# Mutating a minibinder against a Marinimicrobium nucleotidyltransferase-like protein

A tryptophan sits midway along a helical stretch of the target, a nucleotidyltransferase-like protein from Marinimicrobium, surrounded by aromatic, leucine and charged side chains. An 84-residue minibinder was modelled against this surface. All structures and binding outcomes here were computed, and none came from an assay.

Target sequence: MTNNDLDRLSAHLANRFPELEICALIGSRARGDAHPDSDWDFAIQWVKAPNDTWSTLTQTETLRLDLANWLSVPAEAIDLVELPTAGLAMRAAVAEEGLPLITRLPWFHFLSRTWRDLEEHYWNDVYAA

Starting binder sequence: MSEEEEEKLDPGARYFLKGLRAIAKSLKRFYPDKSPEELLAMFKSGEPLEMPPEVLAEIKARIGKSVFKSDEEFEEIFREYLEE

Initially, the binder's helix 2 lay across the target's E96, F108, W115 and Y122, while its helix 4 met the target's S112, R116 and E119. Every mutation was made in the binder, and each variant was compared with its parent sequence, the best design up to that point.

## 1. K18->R

One would expect K18->R to bind about as tightly as the parent sequence. K18, in helix 2, had rested against the target's W115 and formed a salt bridge with its E96. Arginine kept the charge but only grazed E96, while the binder's I23 picked up W115, perhaps offsetting the loss. The mutation was not kept.

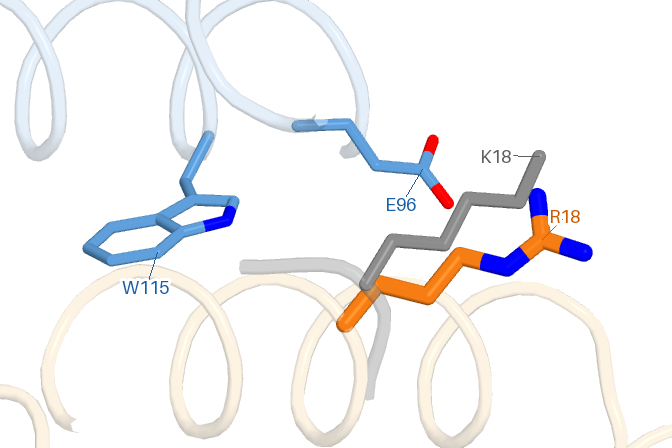
K18->R near the target's E96 and W115, with the old side chain gray, the new one orange and target residues blue. Here and below, any dashes link polar atoms that lie close in one sampled model; the text follows the consensus of the predictions, so the two can differ.

## 2. Y15->H and V55->E

Our calculations indicated that Y15->H with V55->E strongly favored complex formation. In helix 2, Y15 had lain against the target's W115 and L118. The smaller histidine kept L118, reached Y122 and hydrogen-bonded to E96. In helix 4, V55 had contacted the target's H109 and S112, whereas glutamate just brushed R116.

The binder shifted, bringing its F16 and L20 onto the target's W115 as its K18 left that ring. This repacking plausibly helped, though neither mutation could be credited alone. Both were carried forward into the new parent sequence.

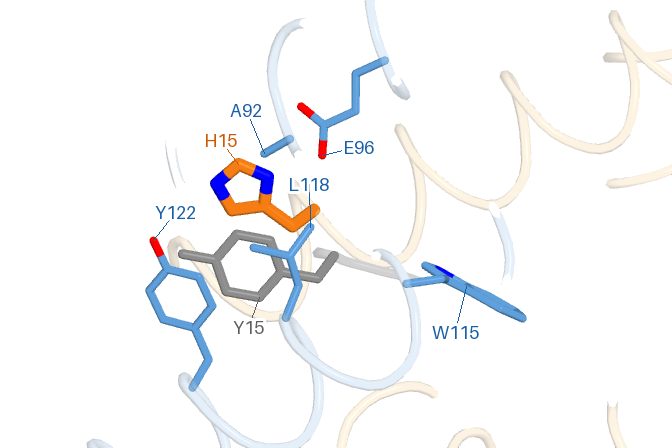
Y15->H among the target's A92, E96, W115, L118 and Y122.

## 3. E50->K and I59->T

The bottom line on E50->K with I59->T was much poorer predicted binding. The binder's loop residue E50 had hydrogen-bonded to the target's H109, which lysine scarcely reached. I59, in helix 4, had covered the target's W115, R116 and E119, but the shorter, more polar threonine retained only E119. Either loss could have mattered, and the parent sequence stayed.

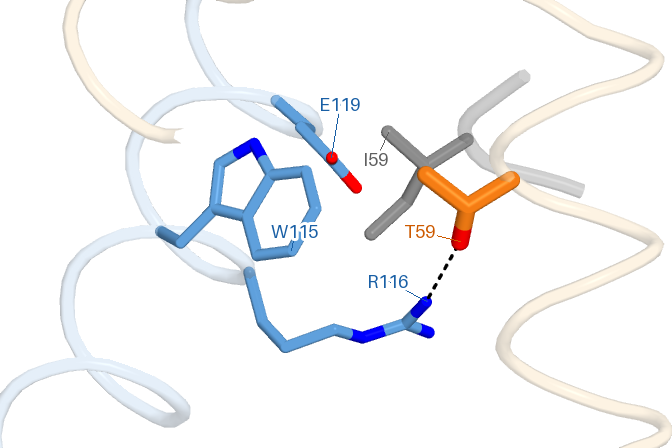
I59->T beside the target's W115, R116 and E119.

## 4. K18->R and L49->V

K18->R with L49->V was predicted to reduce affinity sharply. K18 had leaned on the target's E96, and the binder's loop residue L49 had contacted the target's S112 and hydrogen-bonded to it through the backbone. No reliable pose emerged, so the new contacts were unknown. Valine branches closer to the backbone than leucine and might have disturbed the loop, but this pair alone could not establish that. It was dropped.

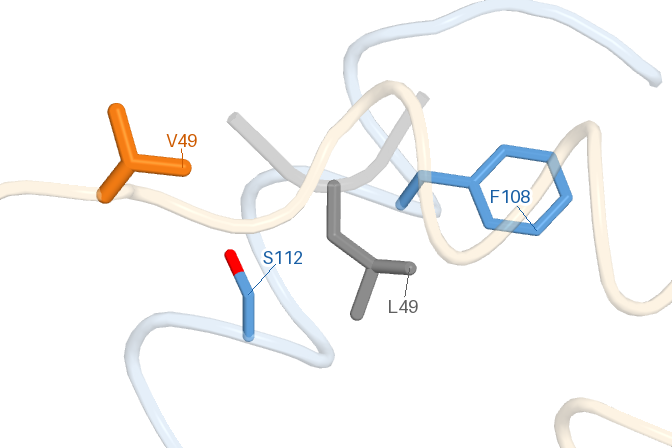
L49->V laid onto the earlier pose, near the target's F108 and S112.

## 5. F30->Y

According to the prediction, F30->Y made the binder far worse at holding the target. F30, in helix 2, had nestled among the target's P100, T103, R104, W107 and F108. With tyrosine, the binder could not be placed with confidence. The added hydroxyl may have lacked room or a hydrogen-bond partner in this pocket, and phenylalanine was retained.

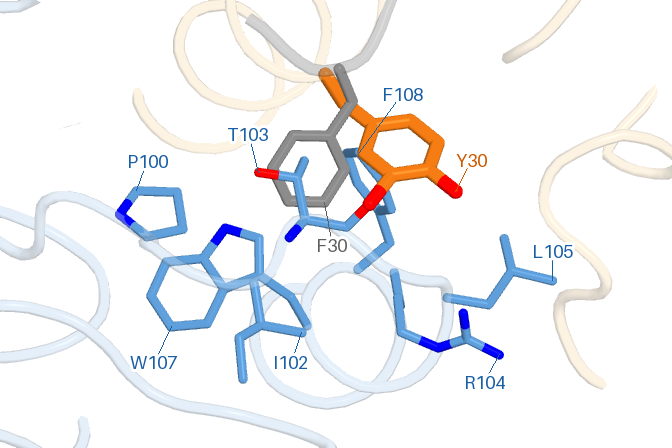
F30->Y amid the target's P100, T103, R104, W107 and F108.

## 6. A22->G

I'd call A22->G a heavy loser for predicted binding. A22 had made only glancing contact with the target's A95, E96 and L111, yet the variant had no dependable pose. Such light contacts hardly explained the result. Glycine's flexibility may instead have destabilized helix 2, which supplied much of the interface. Alanine stayed.

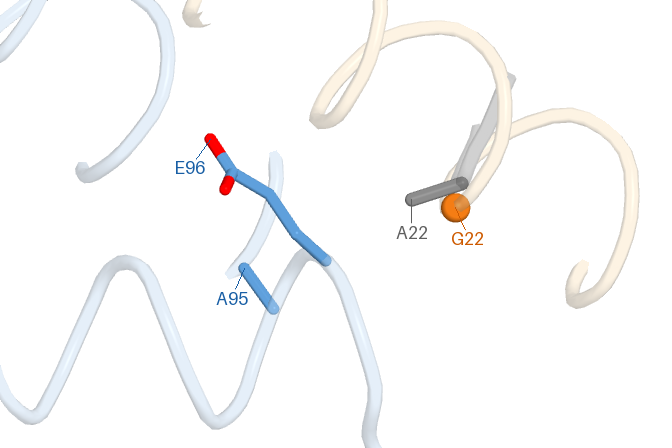
A22->G laid onto the earlier pose, beside the target's A95 and E96.

## 7. R29->P

One would expect R29->P to bind far more weakly than the parent sequence. From helix 2, R29 had formed a salt bridge with the target's D7 and a hydrogen bond to its P100 backbone. Proline made neither and just skimmed T103. The binder's neighboring F30 also lost the target's P100 and W107, while gaining L105. Proline lacks a backbone NH, so helix distortion probably compounded the damage. It was discarded.

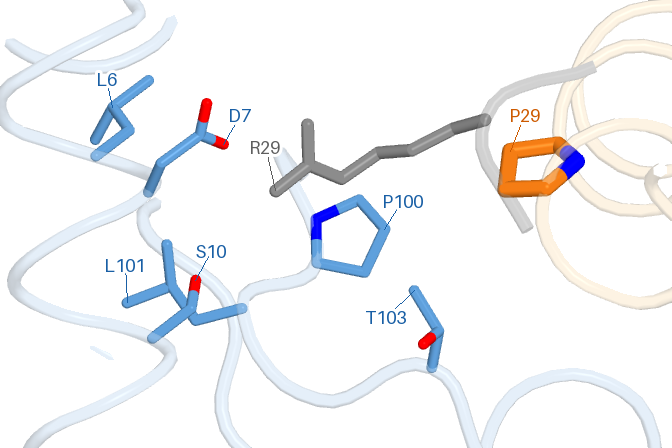
R29->P near the target's D7, S10, P100 and T103.

## 8. F30->L and M51->L

Our calculations indicated that F30->L with M51->L strongly disfavored complex formation. Leucine at binder position 30 kept the target's P100, T103 and F108 but missed R104 and W107. In the binder's loop, position 51 moved from the target's S112 and W115 to F108 and H109. The pose shifted, and the binder's H15 lost its hydrogen bond to the target's E96. Each leucine had given up a tryptophan contact, so either could have contributed. Neither was kept.

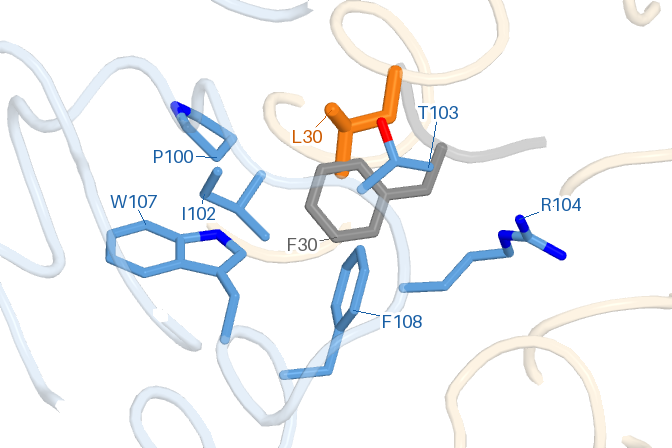
F30->L among the target's P100, T103, R104, W107 and F108.

## 9. F16->L and L27->N

For F16->L with L27->N, the bottom line was much poorer computed binding. Both positions lay in helix 2, where F16 had packed and backbone hydrogen-bonded against the target's W115, and L27 had rested on the target's F108. The variant yielded no trustworthy pose. Removing a ring and placing a polar amide against phenylalanine could each have weakened the hydrophobic face. The parent sequence stood.

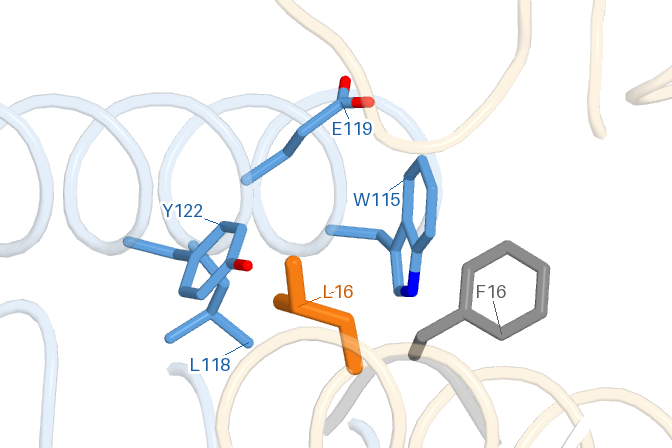
F16->L near the target's W115, L118, E119 and Y122.

## 10. E50->N and E55->W

E50->N with E55->W was predicted to be roughly affinity-neutral. Asparagine gave up the loop's hydrogen bond to the target's H109. Tryptophan, replacing a glutamate that had hardly reached the target, spread over its W115, R116 and E119. However, the binder's L56 lost W115 and its I63 lost E119, so the large ring seemed to trade contacts with its neighbors. The H109 bond appeared dispensable, at least in this combination. The pair was not adopted.

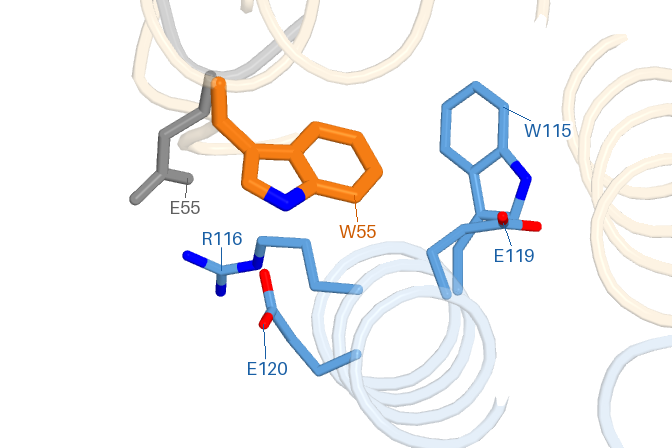
E55->W beside the target's W115, R116, E119 and E120.

## 11. Y31->L and R62->K

According to the prediction, Y31->L with R62->K left the binder much less able to hold the target. The loop residue Y31 had contacted the target's F108, while R62 in helix 4 had lain against its W123 and salt-bridged to its E119. The variant's placement was uncertain. Leucine stayed hydrophobic and lysine stayed positive, but both lacked the flat groups of the originals, which may have mattered. Both were set aside.

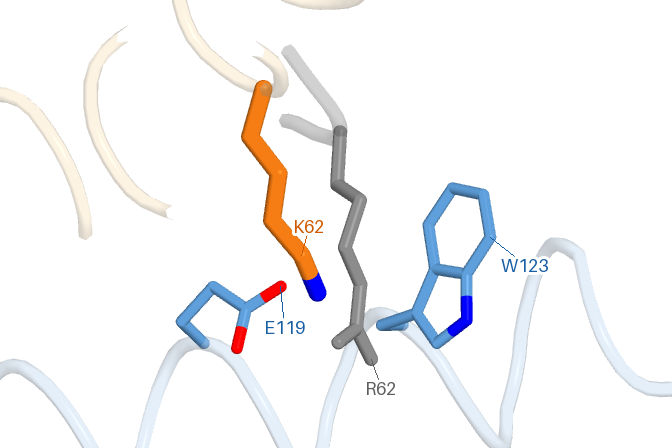
R62->K laid onto the earlier pose, near the target's E119 and W123.

## 12. K18->E

I'd call K18->E a major setback for predicted binding. K18 had sat against the target's E96, and the glutamate variant produced no convincing pose. Repulsion between neighboring carboxylates was the likeliest reason, so the mutation was dropped.

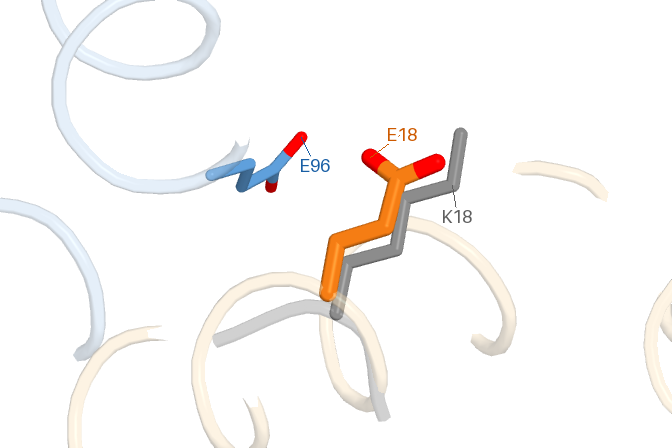
K18->E laid onto the earlier pose, next to the target's E96.

## 13. K18->R

One would expect K18->R, made alone on this parent sequence, to bind more tightly. Arginine contacted the target's E96, as lysine had, and kept a positive charge beside it. The gains appeared elsewhere: the binder's D10 and I63 settled against the target's Y127, and I63 also reached W123. The local contacts did not explain this, though a subtle reseating might have.

The same mutation had been neutral in variant 1, so its value apparently depended on the background. The result also implicated L49->V in the outcome of variant 4. K18->R was carried forward.

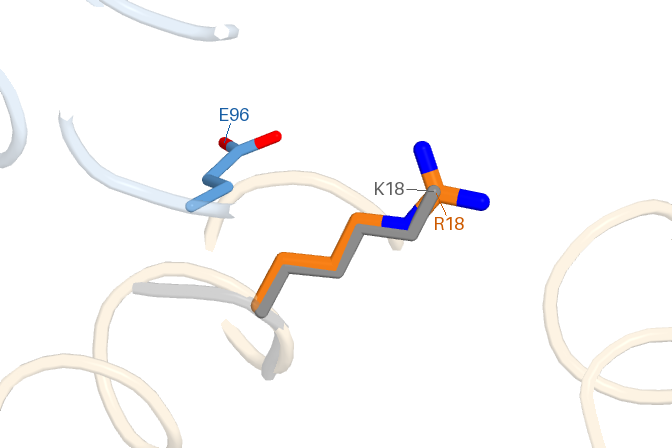
K18->R beside the target's E96.

## 14. F16->M

Our calculations indicated that F16->M strongly disfavored complex formation. Methionine still touched the target's W115, but the backbone hydrogen bond was gone. The binder's F43 also left W115, and its D10 lost a hydrogen bond to the target's Y127, although its I63 gained W115. A rigid aromatic ring probably organized this region better than a flexible chain, consistent with variant 9. Phenylalanine stayed.

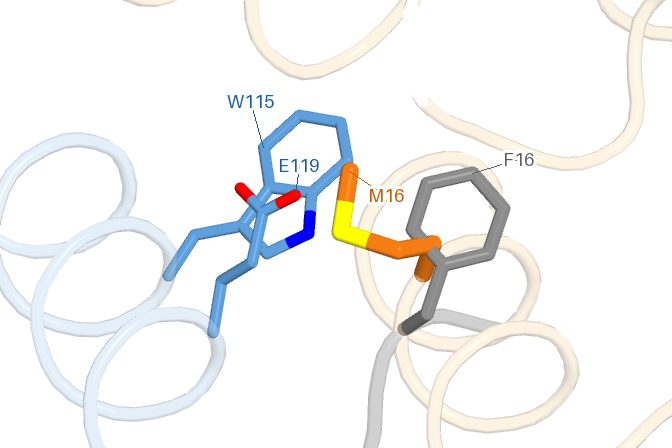
F16->M near the target's W115 and E119.

## 15. D10->L and E55->Q

The bottom line on D10->L with E55->Q was poorer predicted binding. The binder's loop residue D10 had contacted the target's V126 and hydrogen-bonded to its Y127, whereas leucine found no lasting partner. Glutamine at 55 grazed the target's R116, much as glutamate had, but without the complementary charge. The binder's I59 and I63 also lost packing. The mutations' effects could not be separated, and neither was kept.

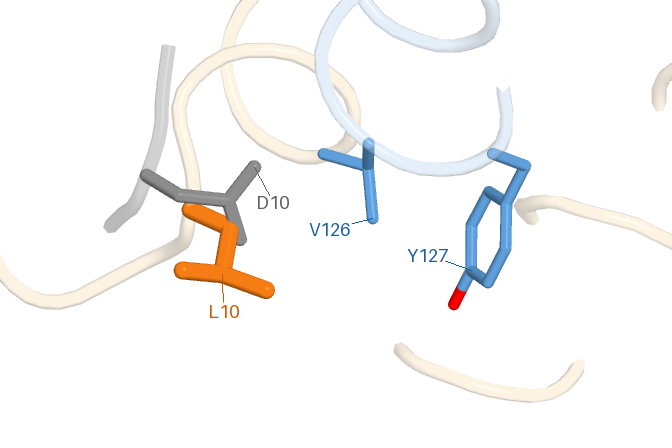
D10->L near the target's V126 and Y127.

## 16. P11->E and S66->R

P11->E with S66->R was computed to leave affinity about unchanged. In helix 2, glutamate kept proline's contact with the target's Y122 and added a hydrogen bond. In helix 4, arginine lost serine's hydrogen bond to the target's Y127 and only skimmed Y122, W123 and V126. The binder's D10 and I63 left Y127 too. Either the new bond compensated or these edge contacts were negotiable. The parent sequence remained.

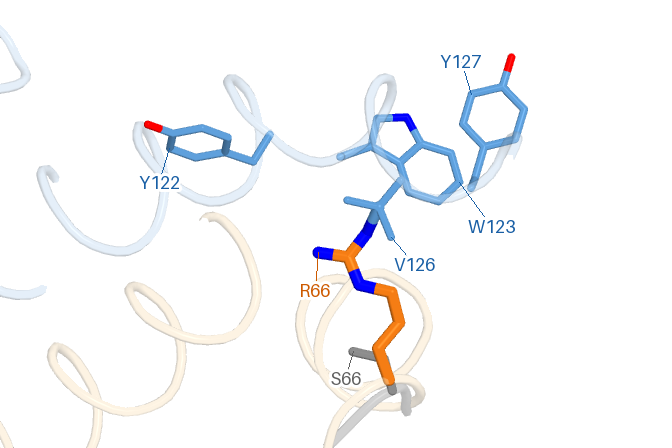
S66->R near the target's Y122, W123, V126 and Y127.

## 17. F43->M and E58->Y

According to the prediction, F43->M with E58->Y greatly weakened the binder's hold. F43, in helix 3, had touched the target's W115, but methionine made no consistent contact. In helix 4, tyrosine exchanged a salt bridge with the target's R116 for packing on W115 and R116 and a hydrogen bond to E119. The binder's H15 also lost its bond to the target's E96. The new contacts apparently could not cover these losses, and the pair was discarded.

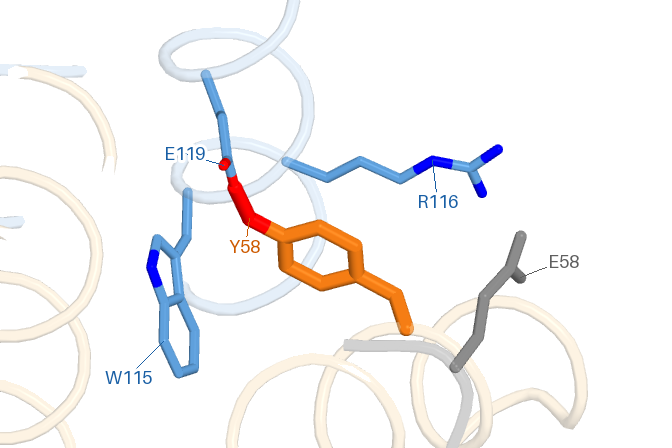
E58->Y near the target's W115, R116 and E119, with the old binder laid onto the new pose.

## 18. A13->K and E58->Q

I'd call A13->K with E58->Q a large loss for predicted binding. A13, in helix 2, had lightly touched the target's Y127, and E58 had paired with its R116. No reliable pose was found. Lysine might have crowded the interface, while neutral glutamine could not form the salt bridge. Variant 17 had also removed that charge, a suggestive parallel, although both carried a second mutation. The parent sequence was retained.

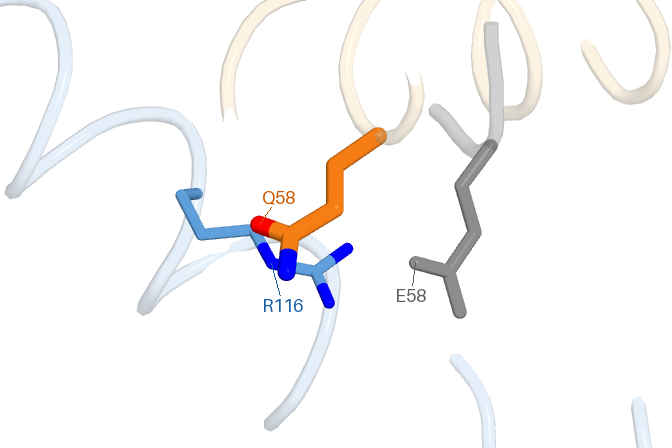
E58->Q laid onto the earlier pose, beside the target's R116.

## The resulting design

The best design was variant 13, carrying Y15->H, K18->R and V55->E. It had a confidently modelled interface and was predicted to bind far better than the starting binder.

Final binder sequence: MSEEEEEKLDPGARHFLRGLRAIAKSLKRFYPDKSPEELLAMFKSGEPLEMPPEELAEIKARIGKSVFKSDEEFEEIFREYLEE

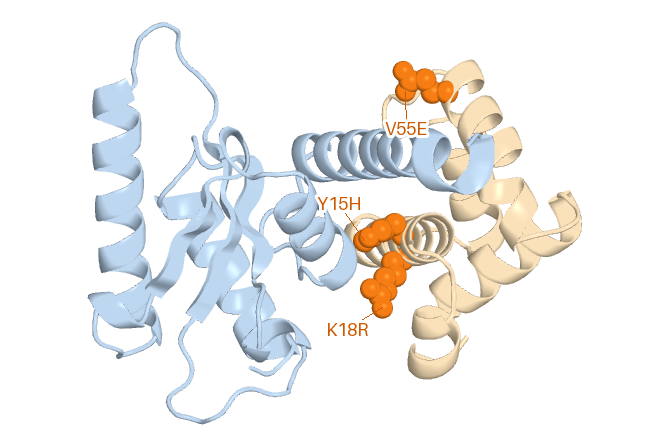
The final complex, with the target pale blue, the binder pale orange and side chains that differ from the start as orange spheres.

## What the target wanted from a binder

The predictions favored a hydrophobic shell around the target's W115, built from the binder's F16, L20, I23, F43, M51, L56 and I59, with an aromatic ring at 16. A second patch, around the target's W107 and F108, favored phenylalanine at binder position 30, flanked by L27 and Y31, with L49 in the nearby loop.

Around these patches, the predictions favored complementary polar groups. The binder's H15 and a positive residue at 18, preferably arginine in the final background, faced the target's E96. The binder's R29 bonded to the target's P100 backbone, its E58 paired with the target's R116, and its R62 with the target's E119. Many of these preferences rested on paired mutations or modelled contacts and remained tentative. Binder positions 11, 50, 55 and 66 tolerated change in the combinations that proved neutral.

The clearest things to avoid, by these predictions, were glycine at 22 or proline at 29 in helix 2, a negative charge at 18, tyrosine at 30 and methionine at 16.